# Design review of a minibinder against a PadR family protein

The target was an Actinomycetes protein containing the N-terminal domain of a PadR transcription regulator.

Target sequence: MRRRPDTLLHIEVSILAAGVDLRREGATTFYGFSIAKEIREREGARRLTAHGTLYKALDRMERAGLLASCWEDPLVAARERRPRRRLYEVTSAGEQALAKAQAERPRSTPRPAEGLAGL

Starting minibinder, 79 residues: MPLWKKLYKKFKKEHPKYYKRYKKLQKKKGKSLIFAEDLLDGYLDELERKGSNSKEAIDKLYENFSKDMKDLIKEFEKQ

Predicted starting complex, target first:
């Protein structure tokens, strides 16, 4: 069965939830590596997100308007001797999509002892 | 020259066909497609946090980066 157009994939829910949490912690934006780290912390590293899955999700979500992005100030990156980052933030549409997904599937954050379902 | 640029140029020199494919994807998908830069940034940041600058650690990092680049290029070309 094809995915319904308005249904978020698990990785998309993870990105939105992590992005909102980072904003609450004072990070107004995130970039690819920082969101991957936040997802691992939230989900207990039970499942490693392949880089391909993450970057394709970011691209898809920006095209859909769930994320907005801009380039980091190049002087900041140069001063820190690192590449410019593509900075993302969750849009109002992304927040609405997350809220809808959470209402349909209540938040399930495992405590440390309950990270694995039987396979 | 910053280390991330040295490693980026090394990939361009050693894997020119993959590099050209990456640049083609960037042109087609837009300038925001920067997974090479983002991977180098993240891997080097983690290396620095661990306090390791050994040649062996940098060589391993480059091997992982190169593998990820090839995998990502192929994955994005499927779409």

The target's site combined a helical face, including Phe33, Lys37, His51, Gly52, Tyr55, Lys56, Asp59 and Arg63, with strand residues Trp71 and Arg86 and a basic loop from Arg81 to Arg85. All structures and binding outcomes here were computed predictions, and none was measured.

Each mutant was made from the best binder so far, called the template. Residues belong to the binder unless identified as the target's.

1. The Ile34→Lys mutant underperformed the template in predicted binding. Ile34, in a loop, had rested against target Trp71, Arg85 and Arg86, whereas lysine kept only the tryptophan contact. A positive charge probably suited this arginine-rich patch less well than a branched hydrocarbon did.

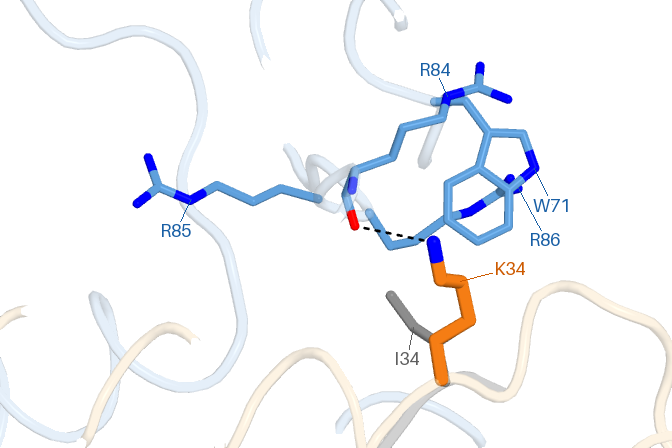
Ile34→Lys is shown with the old side chain gray, the new one orange, and target Trp71, Arg84, Arg85 and Arg86 blue. Throughout, dashed lines are the polar contacts of just the one model drawn; the description keeps to bonds found in a majority of the models.

2. Modeling suggested that, upon Trp4→Leu/Leu39→Ser, the binder lost much of its affinity. Trp4 in helix 1 had lain against target Arg82 and Pro83, and Leu39 in helix 3 against target His51. The mutant could not be placed reliably. Both swaps removed nonpolar surface, a plausible cause, but their separate effects were unknown.

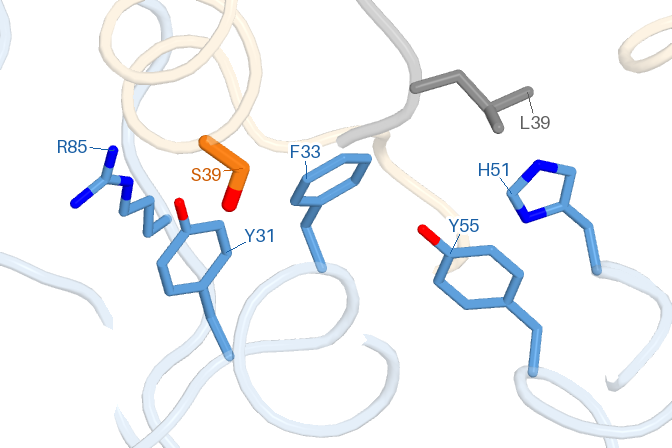
Leu39→Ser is overlaid on the template's pose near target Phe33, His51 and Tyr55.

3. In the model, Glu46→Lys/Phe76→Gln appeared to leave the binder worse at binding. Glu46 in helix 3 had touched target Phe33 and formed a salt bridge with target Arg40, while Phe76 in helix 4 had leaned on target Tyr55 and Lys56. The new binding mode was uncertain. Either reversing a charge near a basic surface or losing an aromatic ring could have been responsible.

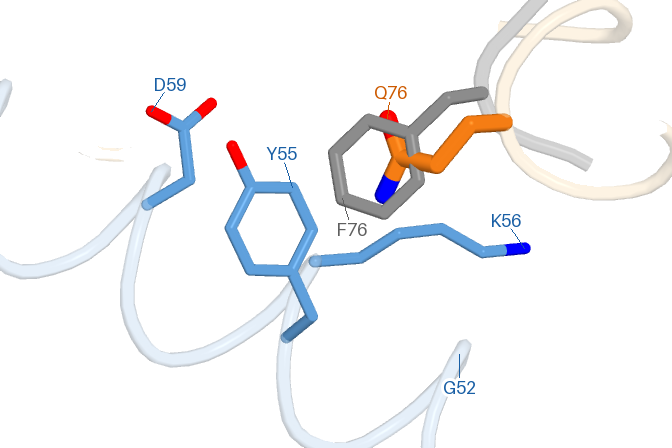
Phe76→Gln is shown with target Gly52, Tyr55, Lys56 and Asp59.

4. The Ile34→Leu/Leu72→Lys mutant was compared with the template, and its predicted binding was judged worse. Leu72 in helix 4 had covered target His51, Gly52 and Tyr55, where a lysine would probably be costly to bury. Leucine at 34 may also have fitted differently against target Trp71. No dependable complex emerged to support either explanation.

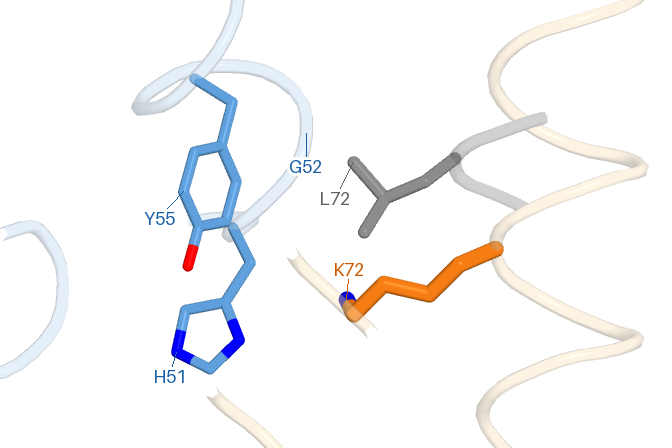
Leu72→Lys is shown with target His51, Gly52 and Tyr55.

5. The Glu37→Leu/Asp41→Trp mutant was expected to lose affinity. In helix 3, Leu37 preserved the contact with target Pro83. Trp41 lay against target Arg82 and Arg85 but gave up the aspartate's salt bridge to the latter and its contact with target Pro83. Trp4 also lost touch with target Arg82. A new hydrogen bond from Asp68 to target His51 apparently could not offset the added bulk and lost charges beside the basic loop.

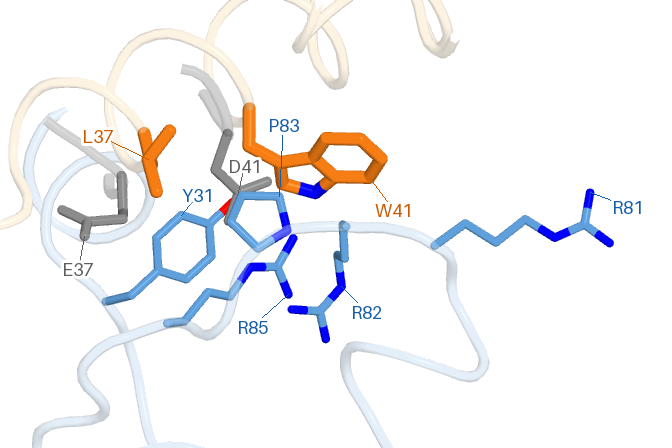
Glu37→Leu/Asp41→Trp is shown with target Arg82, Pro83 and Arg85.

6. Per the model, Phe35→Trp/Glu37→Asp probably did not alter affinity, and the template was kept. These helix 3 positions still met target Tyr55 and Pro83, respectively, consistent with one staying aromatic and the other acidic. Elsewhere, Leu39 gained contact with target Tyr55, while Glu46 lost its salt bridge to target Arg40.

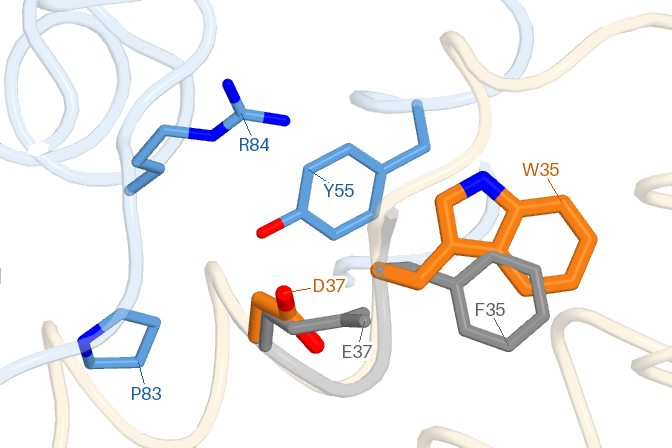
Phe35→Trp/Glu37→Asp is shown with target Tyr55, Pro83 and Arg84.

7. The Trp4→Ile/Leu72→Arg mutant fell far below the template in predicted binding, and its position on the target was unresolved. Isoleucine lacked the broad ring that had met target Arg82 and Pro83, and arginine put a long, charged side chain where leucine had covered target Gly52. Either could have disrupted the fit.

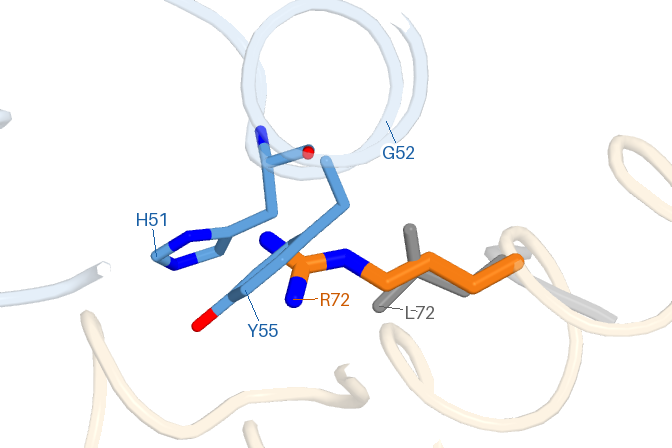
Leu72→Arg is overlaid on the template's pose near target His51, Gly52 and Tyr55.

8. Modeling suggested that, upon Trp4→Leu/Glu75→Leu, affinity dropped sharply. The swaps removed the ring beside the target's basic loop and the helix 4 carboxylate that had paired with target Lys56. No trustworthy arrangement was obtained. Every mutant lacking Trp4 had fared very poorly, which implicated that residue, although it was never changed alone.

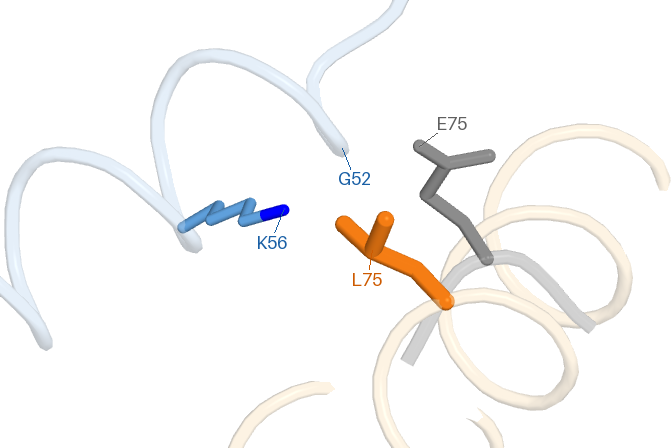
Glu75→Leu is shown with target Gly52 and Lys56.

9. In the model, Lys31→Ile appeared to leave binding no better or worse, and it was not carried forward. This loop lysine had only grazed target Trp71, and isoleucine made no consistent contact, so there was probably little to gain or lose in packing.

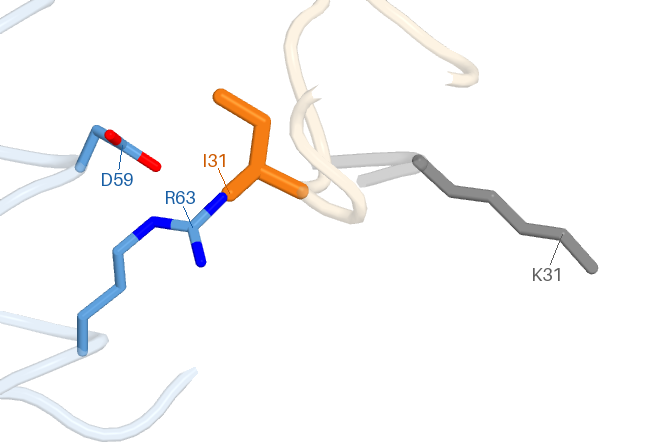
Lys31→Ile is shown near target Asp59 and Arg63, with the template overlaid on the mutant's pose.

10. The Gly42→Asp/Phe76→Leu mutant's predicted binding was judged far worse than the template's, with no reliable placement. Gly42 in helix 3 had just brushed target Phe33, so there may have been little room for a side chain. Leucine at 76 also removed the ring that had met target Tyr55 and Lys56.

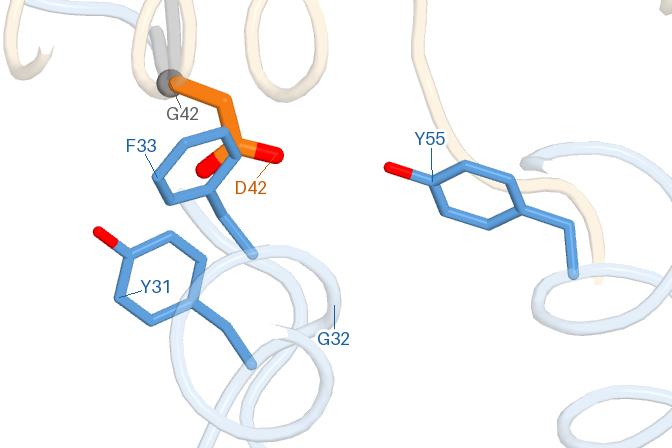
Gly42→Asp is overlaid on the template's pose near target Tyr31, Gly32, Phe33 and Tyr55.

11. The Gly42→Leu/Phe76→Gln mutant was expected to lose a great deal of affinity, and its contacts could not be assigned. Both a charged and a nonpolar replacement for Gly42 had now accompanied large losses, consistent with crowding near target Phe33. Both mutants also lacked Phe76, however, so the glycine's role remained an inference.

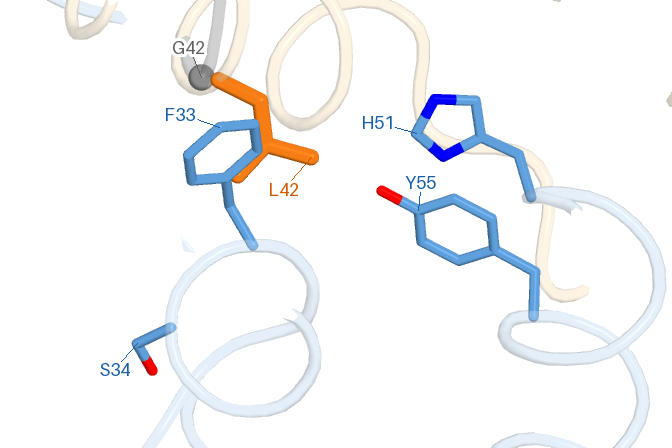
Gly42→Leu is overlaid on the template's pose near target Phe33, Ser34, His51 and Tyr55.

12. Per the model, Leu72→Val probably boosted affinity greatly, and this mutant became the template. Valine kept the contacts with target His51, Gly52 and Tyr55. In addition, Leu39 reached target Tyr55, and Lys29 formed a salt bridge with target Asp59. The shorter side chain may have let the binder settle more closely against the helical face while keeping this patch covered.

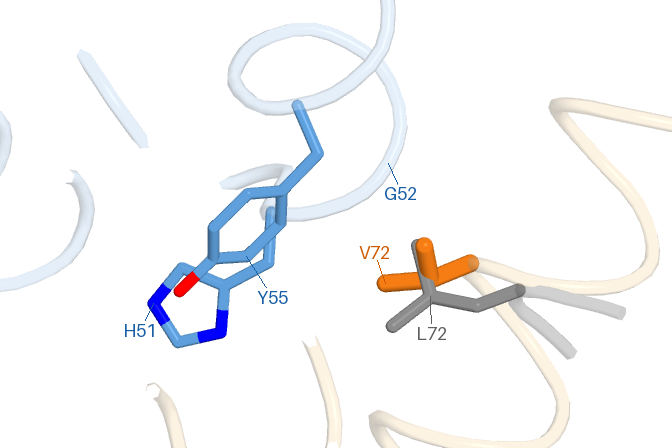
Leu72→Val is shown with target His51, Gly52 and Tyr55.

13. The Leu39→Phe/Arg49→Lys mutant underperformed the new template in predicted binding. Phenylalanine retained leucine's contacts with target Phe33, His51 and Tyr55 and extended to target Gly32, Ala36, Leu48 and Leu54. Further along helix 3, Arg49 had sat near the like charge of target Lys37, whereas Lys49 had no regular partner. Lys29 lost its bridge to target Asp59 and its proximity to target Arg63, and Asp38 lost contact with target Gly32. The larger ring may have gained its contacts by displacing others.

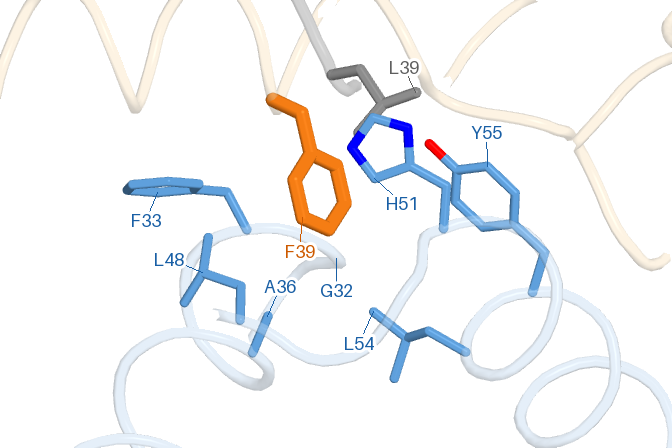
Leu39→Phe is shown with target Phe33, Ala36, Leu48, His51, Leu54 and Tyr55.

14. Modeling suggested that, upon Asp38→Ser/Leu39→Phe, the binder suffered a large loss of affinity. Asp38 in helix 3 had nestled against target Tyr31, Gly32, Phe33 and Tyr55, hydrogen bonding to the target's Phe33 backbone and Tyr55. Serine scarcely reached either partner. Phe39 met only target His51 and Tyr55, and Val72 lost contact with that tyrosine. The missing hydrogen bonds probably explained why this mutant fared worse than the previous one, which also carried Phe39.

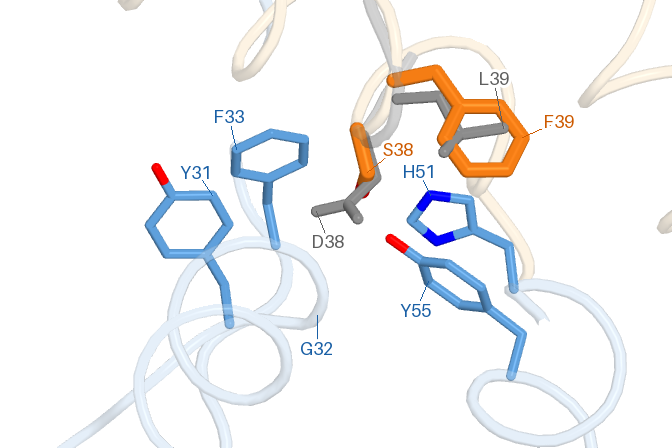
Asp38→Ser/Leu39→Phe is shown with target Tyr31, Gly32, Phe33, His51 and Tyr55.

15. In the model, Asn64→Thr appeared to leave binding unchanged, so the template stood. Asn64 in helix 4 had only skimmed target Leu119, and threonine made no lasting contact, as suited a peripheral position. Tyr43 gained a hydrogen bond to target His51, while Asp38 lost its packing against target Phe33.

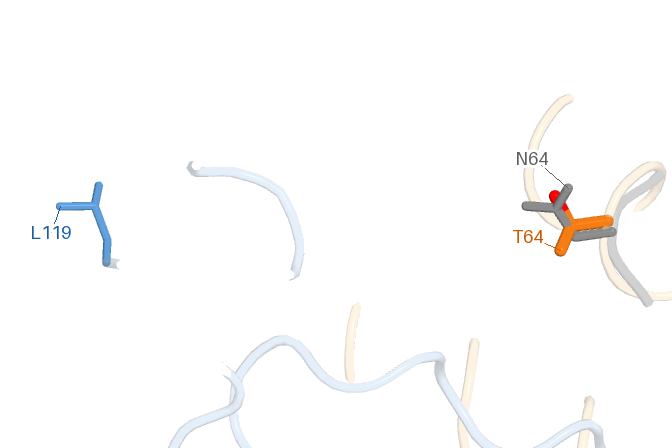
Asn64→Thr is shown with target Leu119.

16. The Lys31→Glu/Arg49→Lys mutant's predicted binding was judged better, and both swaps entered the template. The contacts did not explain this: residue 31 still only grazed target Trp71, and residue 49 remained near the like charge of target Lys37. A less positive binder may have suited the basic site, but neither swap was tested alone.

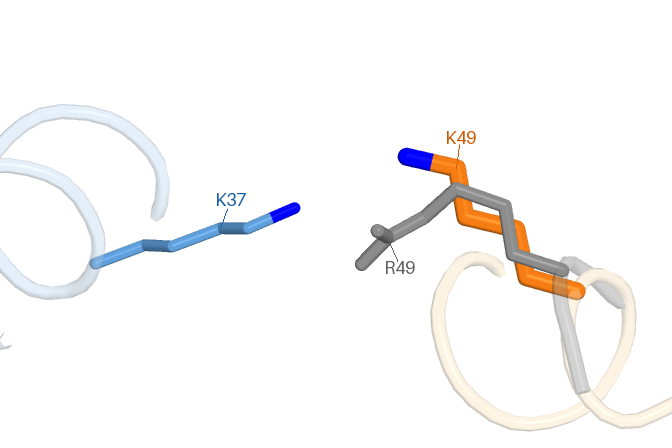
Arg49→Lys is shown with target Lys37.

17. The Lys29→Tyr/Asp41→Ser mutant was expected to gain affinity, and it became the template. Lys29 in helix 2 had paired with target Asp59 but lay near the positive charge of target Arg63. Tyr29 instead rested on that aspartate and made a backbone hydrogen bond with the arginine. Ser41 kept the contact with target Pro83 and replaced the salt bridge to target Arg85 with a hydrogen bond. Asp38 gained a hydrogen bond to the target's Gly32 backbone but lost packing against target Phe33, and Glu46 lost its bridge to target Arg40. Reduced repulsion and the new hydrogen bonds may together have outweighed the lost ion pairs.

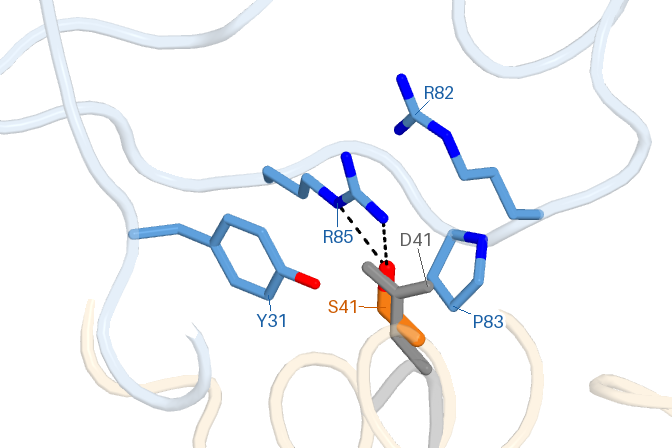
Asp41→Ser is shown with target Tyr31, Arg82, Pro83 and Arg85.

18. Per the model, Glu46→Tyr/Lys49→Met probably lowered affinity severely. Glu46 had touched target Phe33 and paired with target Lys37, but neither new side chain engaged the target consistently. Losing the glutamate's interactions seemed the likelier cause, since methionine removed a potential repulsion. New contacts from Asp38 to target Tyr31 and from Asp45 to target Arg85 did not compensate.

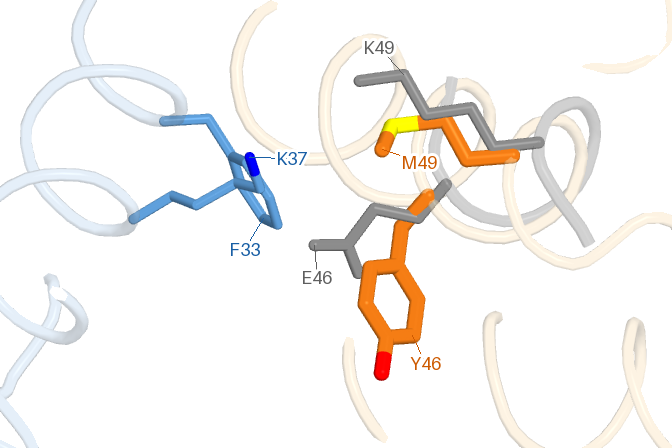
Glu46→Tyr/Lys49→Met is shown with target Phe33 and Lys37.

The best design was mutant 17, carrying Lys29→Tyr/Lys31→Glu/Asp41→Ser/Arg49→Lys/Leu72→Val. It was predicted to bind far better than the start, with a confidently modeled interface.

Final sequence: MPLWKKLYKKFKKEHPKYYKRYKKLQKKYGESLIFAEDLLSGYLDELEKKGSNSKEAIDKLYENFSKDMKDVIKEFEKQ

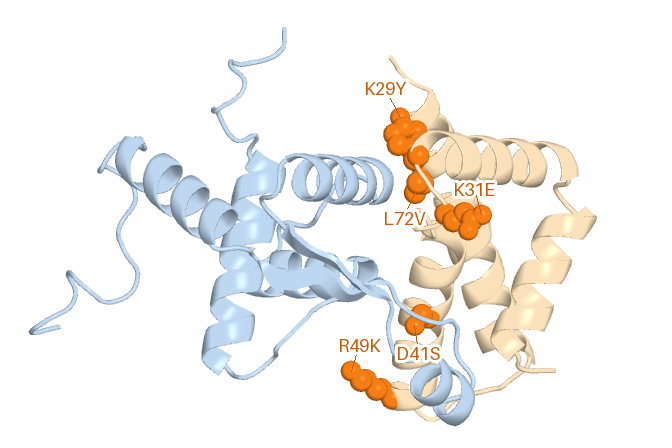
The final complex is shown with the target pale blue, the binder pale orange, and side chains that differ from the start as orange spheres.

The predictions favored a compact nonpolar residue at binder position 72, over target His51, Gly52 and Tyr55; valine there was the only gain traced to a single swap. Around it they favored Leu39, an aromatic residue at 35, and Asp38 hydrogen bonded to target Tyr55 and the target's Gly32 and Phe33 backbone. Ile34 suited target Trp71 and Arg86. Paired swaps gave less direct support for keeping Trp4 against the basic loop, Gly42 near target Phe33, Phe76 against target Tyr55, and Glu46 and Glu75 opposite the target's lysines. Tyr29, Glu31 and a small polar residue at 41 likewise accompanied predicted gains.

The predictions disfavored lysine at 34, as well as mutants that put positive charge at 46 or 72, added bulk at 39, 41 or 42, or removed the rings at 4 and 76 or the carboxylates at 38 and 46. Overall, they favored a close fit on the helical face, bordered by acidic and hydrogen-bonding groups facing the target's basic residues.